Substitutions in a nanobody against a Cytophagales enzyme of heme biosynthesis

The target was an enzyme of heme biosynthesis from Cytophagales, possibly a single domain of it: MANLNRISQLLDYINEDPDDPFNFYALAIEYQQQDKNRAKEYFELLLERFPLYLPTYFHAAVCFIEWQEFAKAGQIYKKGITLAQQQGNQHAERELRNAYLNFQLEYED

The starting nanobody, numbered sequentially and not by an antibody scheme, was: QVQLVESGGGLVQAEGSLRLSCLVSGDISNVLFMGWYRQAPGKQREFVARILNVGSITYADSVRGRFTISKDNSKKTLYLQMGSLQPEDTAVYYCRLDSVVEYWGQGTQVTVSS

Backbone model:
Amino acid sequence: MANLNRISQLLDYINEDPDDPFNFYALAIEYQQQDKNRAKEYFELLLERFPLYLPTYFHAAVCFIEWQEFAKAGQIYKKGITLAQQQGNQHAERELRNAYLNFQLEYED
Amino acid sequence: QVQLVESGGGLVQAEGSLRLSCLVSGDISNVLFMGWYRQAPGKQREFVARILNVGSITYADSVRGRFTISKDNSKKTLYLQMGSLQPEDTAVYYCRLDSVVEYWGQGTQVTVSS
Repeated sequence: MANLNRISQLLDYINEDPDDPFNFYALAIEYQQQDKNRAKEYFELLLERFPLYLPTYFHAAVCFIEWQEFAKAGQIYKKGITLAQQQGNQHAERELRNAYLNFQLEYED
Repeated sequence: QVQLVESGGGLVQAEGSLRLSCLVSGDISNVLFMGWYRQAPGKQREFVARILNVGSITYADSVRGRFTISKDNSKKTLYLQMGSLQPEDTAVYYCRLDSVVEYWGQGTQVTVSS
């Protein structure tokens, strides 16, 4: 099971500040190993409601790869790279491009 | 203990309307959202609509503009107003409450005839 105290705390934070994507992101991370369906839904909520929150893209893509949803993972990487470019975030762009290349070599042909 | 009971399903003609209700009983602290999901025969359960406890609403693309989610906190009831129904909307509809753990109702059948 995920850490129930931390999850309860994150839910309180979300109710107090529902426009801060970090709390939804942390919630998705709490579930990623223990309840993939809830984590998947939280990542999809992040991508829909907070599409400009760059940290989502790297971590969500890794999770979707683990869940064998390769088409989705590829889409997430490409959107994340575009977003990193638009935000001028060269470090994130480089990290996302490298991760996407490794993904393509291993899972796309 | 939280329980969710759906009602309002039934048989309806294409282009018709239905309103589903979901009565919540028990202690409902730490709610993130409530929502509706559906499962057609032989298919996976799919998202229909959700309303965050703080009010933000999201719809699946397939129902946007035709369905409306709402809640009445005084009656502890979640609603799904379904309009312009099509045979493709035929499914068992489930209410969900997302909290520290998730709760599901038993489902209510909606059948749309052509």

Every structure and outcome here came from computation, and none from a laboratory measurement.

The first design changed the nanobody's leucine 32 to valine, and predicted affinity fell sharply. In CDR1, Leu32 had rested against the target's Leu11, Ile14 and Tyr42, whereas the variant could not be placed on the target with confidence. Valine is one carbon shorter, and the starting design may have depended on leucine's reach into this hydrophobic patch.

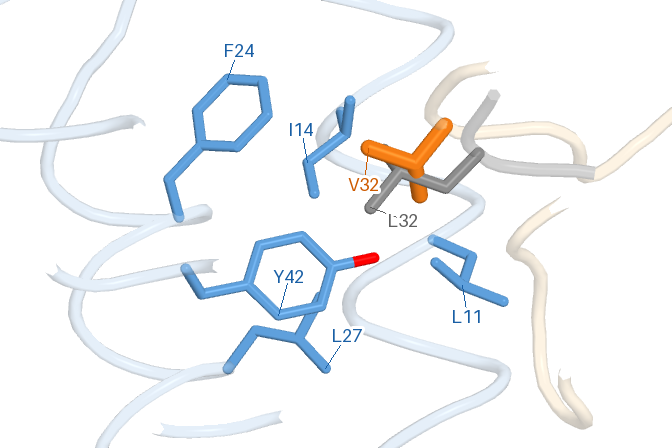
Leucine 32 to valine near the target's Leu11, Ile14 and Tyr42, with the old side chain gray, the new one orange and target residues blue. The close-ups each come from a single predicted structure, whose polar contacts are dashed; the description keeps to bonds found in a majority of the models.

The second design combined leucine 32 to phenylalanine, leucine 52 to isoleucine, asparagine 53 to leucine and serine 99 to valine. The set was predicted to be very harmful, and no reliable complex emerged. Leu52 in CDR2 had lain against the target's Phe24 and Arg49, Asn53 had grazed its Asn15, and the backbone of Ser99 in CDR3 had hydrogen-bonded to its Arg38. All the new side chains were hydrophobic, but their shapes may have fitted poorly.

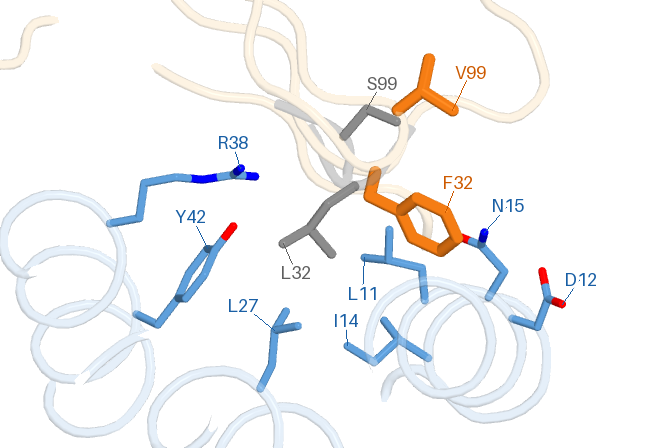
Leucine 32 to phenylalanine and serine 99 to valine, laid onto the earlier pose near the target's Leu11, Arg38 and Tyr42.

Serine 56 to tyrosine, aspartate 98 to glutamate and valine 101 to tyrosine came next, and predicted affinity increased. Tyr56 met the target's Arg49 as serine had, but with a broad ring of the kind that suits arginine. Glu98 preserved the salt bridge to the target's Arg38, along with the hydrogen bond and packing at its Tyr42. Tyr101 reached the target's Leu4, where valine had only brushed Arg38. Added contact surface may have helped, though no single substitution could be credited. This design became the current lead.

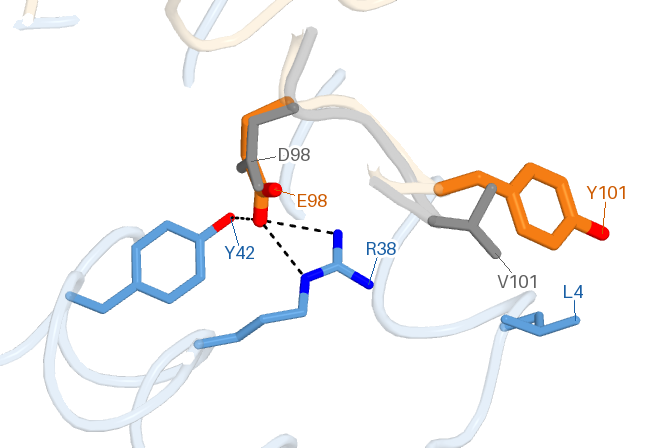
Aspartate 98 to glutamate and valine 101 to tyrosine, with the target's Leu4, Arg38 and Tyr42.

Changing leucine 32 to threonine, tyrosine 101 to phenylalanine and glutamate 102 to threonine brought a large decrease in predicted affinity. The binding mode became uncertain. Threonine offered a short, polar side chain where Leu32 had touched the target's Leu11, Ile14, Phe24 and Tyr42, a plausible mismatch. The design also gave up the hydroxyl of Tyr101 and the charge of Glu102, which had lain against the target's Arg38 and near its like-charged Asp35.

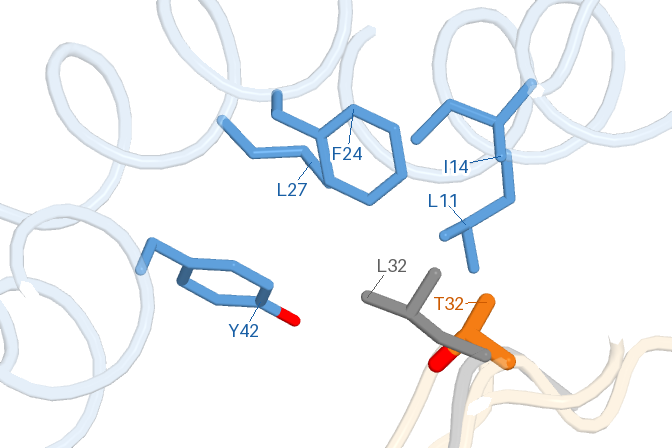
Leucine 32 to threonine, superimposed on the earlier pose among the target's Leu11, Ile14, Phe24 and Tyr42.

Asparagine 30 to valine, leucine 52 to lysine and serine 99 to aspartate were together predicted to be strongly harmful. No dependable pose was found. Asn30 had touched the target's Leu11, and Ser99 had bonded to its Arg38 through the backbone. Leu52 had sat against the target's Phe24 and Leu45, where lysine would bring a charge to a nonpolar surface, one possible cause of the loss.

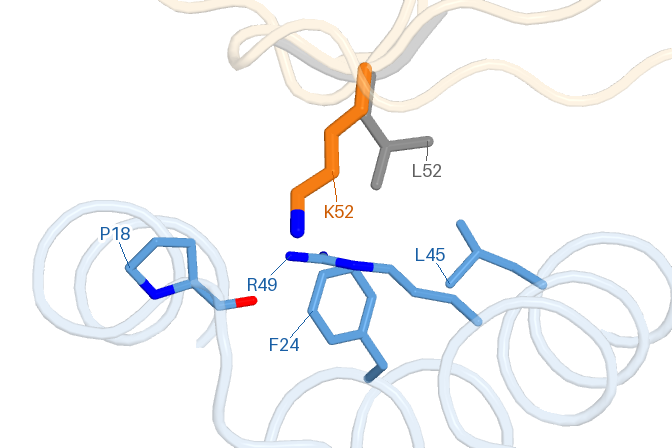
Leucine 52 to lysine, laid onto the earlier pose beside the target's Phe24, Leu45 and Arg49.

With arginine 96 to serine alone, predicted affinity dropped steeply. Arg96 in CDR3 had formed a salt bridge with the target's Glu41 while lying close to its positive Arg38, and without it the complex could not be modelled confidently. The salt bridge apparently mattered more than any relief from the neighboring like charge.

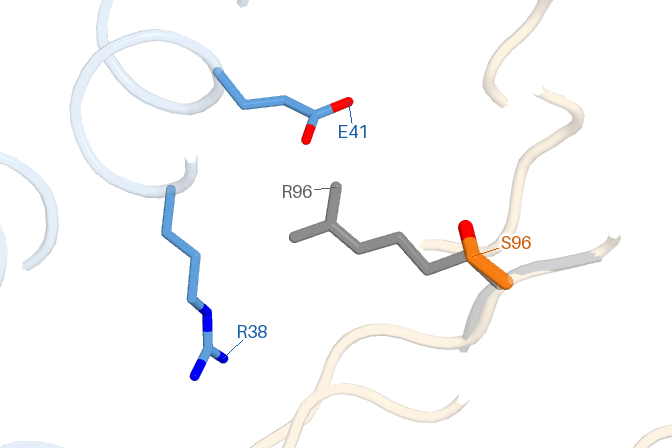
Arginine 96 to serine, with the target's Arg38 and Glu41.

Threonine 58 to serine, also made alone, was predicted to be helpful. Thr58 in CDR2 had simply leaned on the target's Glu48, whereas Ser58 formed a hydrogen bond with it. Both side chains carry a hydroxyl, so removing the methyl group probably let it turn toward the carboxylate. The design was carried forward as the current lead.

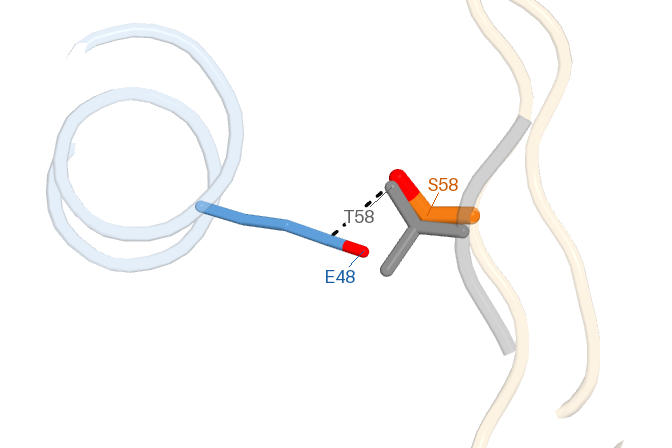
Threonine 58 to serine beside the target's Glu48.

The next design joined phenylalanine 33 to threonine, glutamate 98 to glutamine, valine 100 to serine and tyrosine 101 to leucine. Predicted affinity decreased greatly, and the nanobody had no well-defined position. Phe33 had covered the target's Glu41, Val100 had nestled against its Leu4 and Ser8, and Tyr101 had made only glancing contact. Glutamine could not reproduce the salt bridge from Glu98 to the target's Arg38. Charge pairing and nonpolar surface were removed together, and either could have mattered.

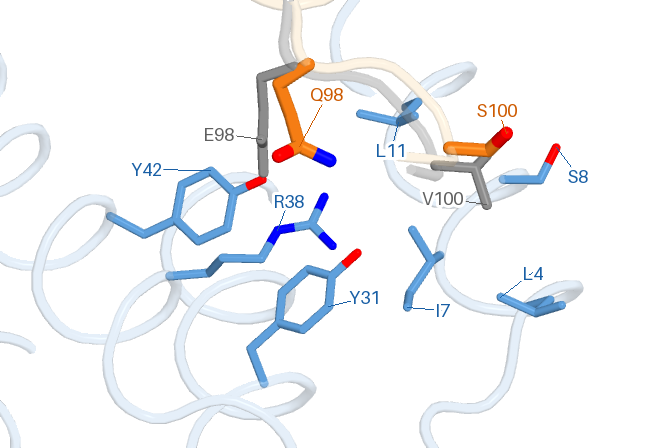
Valine 100 to serine and glutamate 98 to glutamine, placed on the earlier pose near the target's Leu4, Ser8, Arg38 and Tyr42.

Isoleucine 28 to valine, asparagine 30 to arginine, leucine 32 to valine and serine 99 to alanine together raised predicted affinity. Position 28 had no lasting contact before or after. Arg30 stayed on the target's Leu11 and exchanged a hydrogen bond to its Ser8 for a salt bridge to its Asp12, while Ala99 retained the backbone bond to its Arg38. Val32 kept only the target's Tyr42 from leucine's hydrophobic patch, but Phe33 now touched Tyr42 too, and Val100 shifted from the target's Ser8 to its Leu11.

Valine at position 32 had been predicted to be very harmful in the starting design, so its effect evidently depended on context, perhaps on neighbors taking over some packing. All four substitutions entered the current lead.

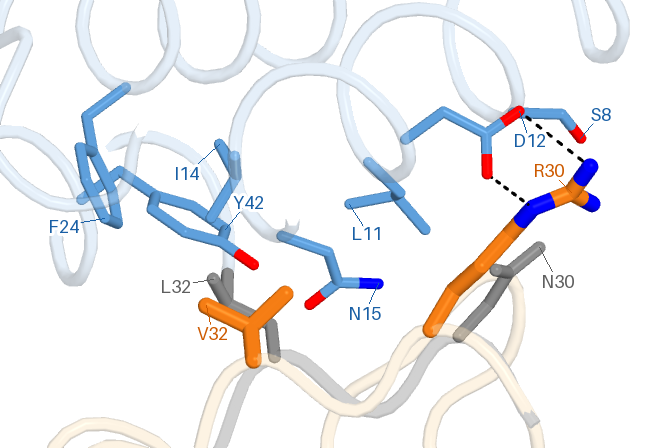
Leucine 32 to valine and asparagine 30 to arginine, with the target's Leu11, Asp12 and Tyr42.

Arginine 50 to tyrosine, leucine 52 to tyrosine, tyrosine 56 to histidine and glutamate 102 to aspartate made a design with far lower predicted affinity. It yielded no trustworthy pose. The salt bridge from Arg50 in CDR2 to the target's Glu41 was no longer possible, a likely cost. The design also put a bulky ring where Leu52 had met the target's Leu45 and Arg49, a smaller ring where Tyr56 had met its Glu48 and Arg49, and a shorter acid beside its Arg38.

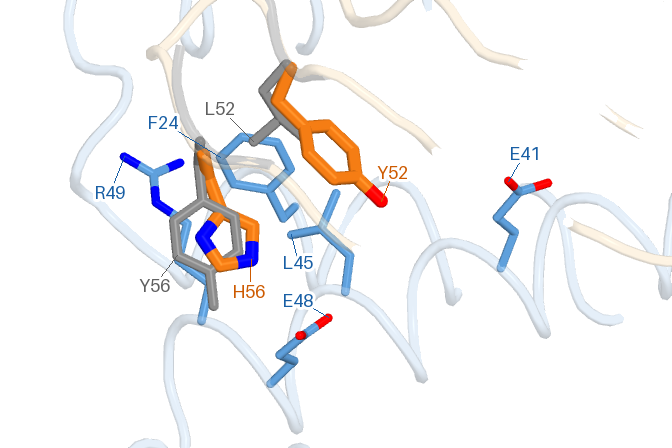
Leucine 52 to tyrosine and tyrosine 56 to histidine, overlaid on the earlier pose near the target's Leu45, Glu48 and Arg49.

Tyrosine 56 to asparagine, serine 58 to asparagine and tyrosine 101 to lysine were predicted to be highly harmful in combination. Asn56 still touched the target's Arg49 but no longer its Glu48, and Asn58 lay against Glu48 without serine's hydrogen bond. Lys101, like tyrosine, scarcely reached the target's Arg38. The weakened hold on Glu48 was a reasonable, though unisolated, explanation.

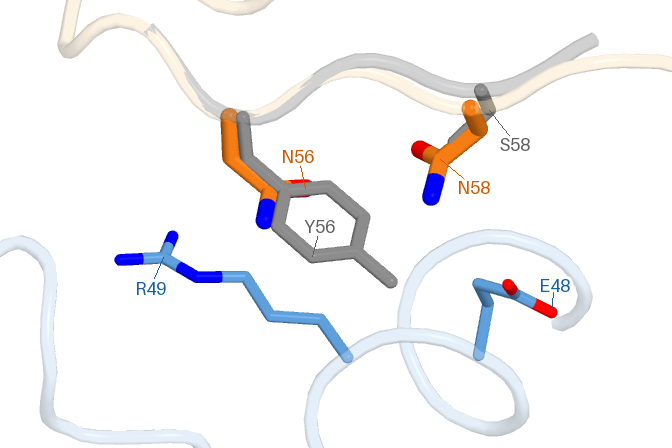
Tyrosine 56 to asparagine and serine 58 to asparagine, with the target's Glu48 and Arg49.

After the single substitution of alanine 99 to tyrosine, predicted affinity decreased markedly. The backbone bond to the target's Arg38 survived, and both Tyr99 and Val32 gained contact with its Leu11. However, Arg30 lost its packing against the target's Leu11 and Asp12. The ring seemed to win its contact by crowding CDR1.

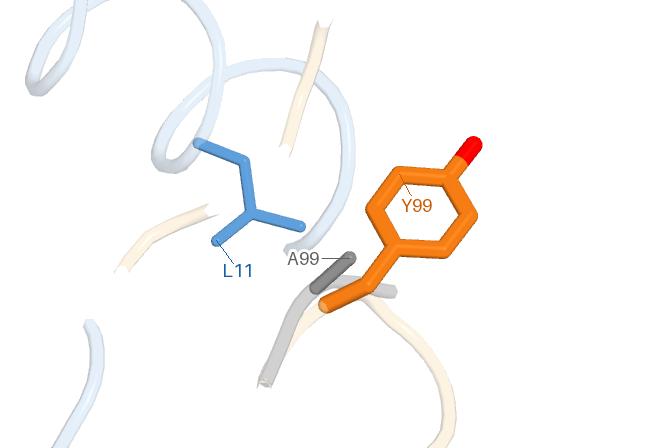
Alanine 99 to tyrosine next to the target's Leu11.

Leucine 52 to isoleucine, alanine 99 to serine and tyrosine 101 to serine produced a large fall in predicted affinity. Ile52 kept the target's Leu45 and traded its Arg49 for Phe24, while positions 99 and 101 made the same contacts as before. Tyr56 gained a hydrogen bond to the backbone of the target's Glu48, but Phe33 came away from its Glu41 and Tyr42, and Arg30 lost packing on its Asp12. These indirect losses may have mattered more than the local changes.

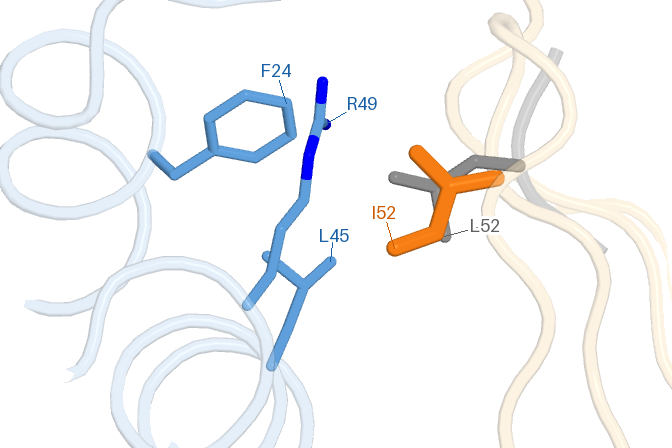
Leucine 52 to isoleucine among the target's Phe24, Leu45 and Arg49.

Another design carried serine 29 to phenylalanine, arginine 30 to asparagine, valine 54 to alanine and valine 100 to leucine. Its predicted affinity increased. Position 29 made no consistent contact in either form, and Ala54 met the target's Pro18 as valine had. Asn30 remained on the target's Leu11 and replaced the salt bridge to its Asp12 with a hydrogen bond, so a charge was not essential there. Leu100 kept the backbone bond to the target's Arg38 and touched its Ile7 instead of Leu11, perhaps a better hydrophobic fit. The set was retained as the current lead, with individual contributions unresolved.

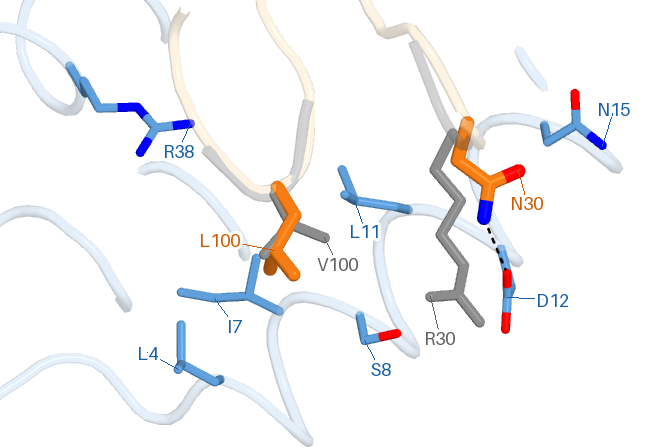
Valine 100 to leucine and arginine 30 to asparagine, with the target's Ile7, Leu11, Asp12 and Arg38.

Asparagine 30 to valine, on its own, was predicted to be harmful. Val30 touched the target's Leu11 and Asn15 but could not hydrogen-bond to its Asp12. The extra packing apparently did not make up for the lost polar partner.

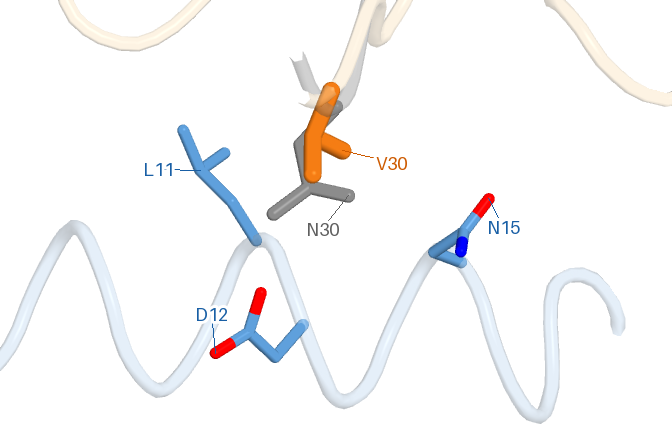
Asparagine 30 to valine near the target's Leu11, Asp12 and Asn15.

Alanine 54 to isoleucine, arginine 96 to lysine, glutamate 98 to tryptophan and leucine 100 to tyrosine lowered predicted affinity severely. No convincing complex remained. Lysine preserved the charge facing the target's Glu41, but tryptophan removed the acid paired with its Arg38. Larger side chains also arrived beside the target's Pro18 and Ile7, so crowding and lost charge pairing were both possible causes.

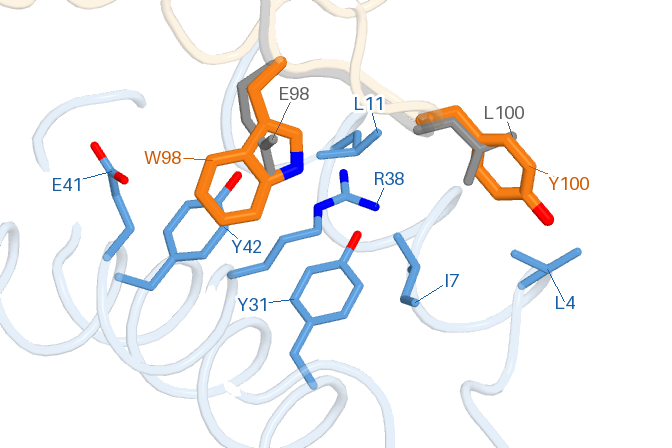
Glutamate 98 to tryptophan and leucine 100 to tyrosine, laid onto the earlier pose near the target's Ile7, Arg38 and Tyr42.

For arginine 50 to tyrosine, leucine 52 to threonine, tyrosine 56 to leucine and serine 58 to arginine, the predicted decrease in affinity was large. The nanobody adopted a different pose, in which these CDR2 positions left the target's Glu41, Leu45, Arg49 and Glu48. Tyr50, Thr52 and Leu56 instead gathered around the target's Leu11, with Tyr50 hydrogen-bonded and Arg58 salt-bridged to its Asp12. These plausible new contacts seemingly could not replace the original arrangement.

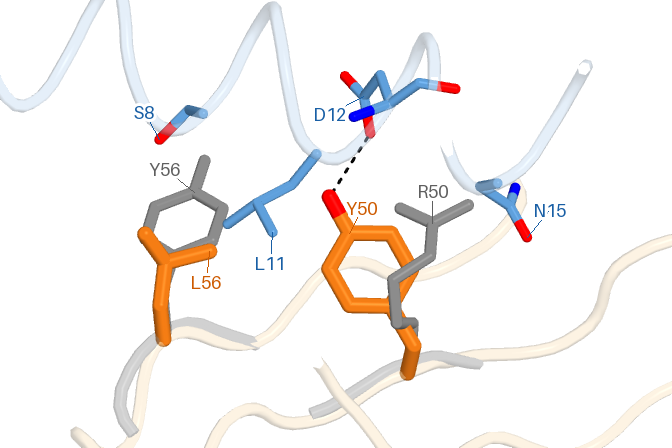
Arginine 50 to tyrosine and tyrosine 56 to leucine, with the old binder laid onto the new pose near the target's Ser8, Leu11, Asp12 and Asn15.

Asparagine 30 to methionine, leucine 52 to tryptophan, glutamate 98 to aspartate and glutamate 102 to aspartate were predicted to be very harmful as a group. The pose was again unresolved. Methionine lacked the amide that had bonded to the target's Asp12, tryptophan may have been too large beside its Leu45, and both acids near its Arg38 were shortened. Aspartate 98 had made the salt bridge in the starting design, so it was not inherently unsuitable.

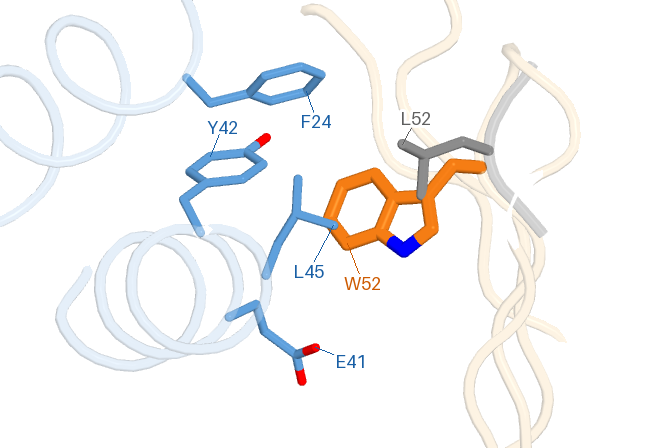
Leucine 52 to tryptophan, with the target's Phe24, Glu41, Tyr42 and Leu45.

The best design overall was the one that introduced Phe29, Ala54 and Leu100 and restored Asn30. It also inherited Val28, Val32, Tyr56, Ser58, Glu98, Ala99 and Tyr101. Its interface was modelled with confidence, and its predicted affinity was far above that of the starting nanobody.

Its sequence was: QVQLVESGGGLVQAEGSLRLSCLVSGDVFNVVFMGWYRQAPGKQREFVARILNAGYISYADSVRGRFTISKDNSKKTLYLQMGSLQPEDTAVYYCRLEALYEYWGQGTQVTVSS

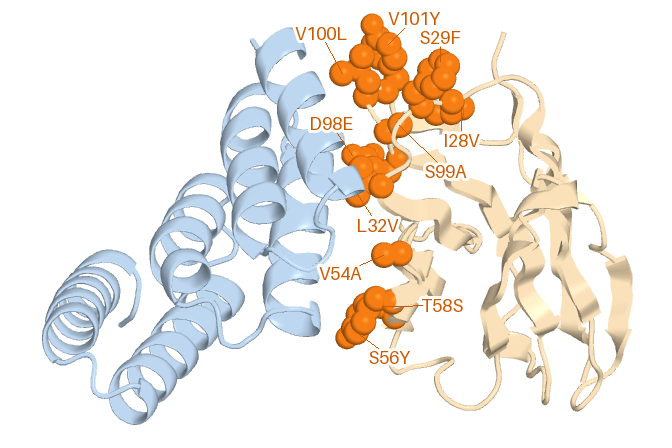
The whole final complex, with the target pale blue, the nanobody pale orange and side chains that differ from the start as orange spheres.

The predictions favored a binder that matched the target's charged pair, Glu41 and Arg38. Glu41 took salt bridges from the nanobody's Arg50 and Arg96 and a hydrogen bond from framework Tyr37, although only Arg96 was tested alone. Arg38 was served by an acid at position 98 and by the backbone at positions 99 and 100. Around this center, the favored design placed hydrophobic Val32 and Phe33 on the target's Tyr42, Leu52 on its Leu45 and Leu100 on its Ile7, with Tyr56 against its Arg49. At the edges, the predictions preferred a hydrogen-bond donor at position 30 for the target's Asp12, and serine at position 58 for its Glu48.

They argued against removing the salt bridges to the target's Glu41 and Arg38, putting a large ring at position 99, making position 30 nonpolar, or shortening Leu32 without supporting changes. Every replacement of Leu52 also accompanied lower predicted affinity, though always alongside other substitutions.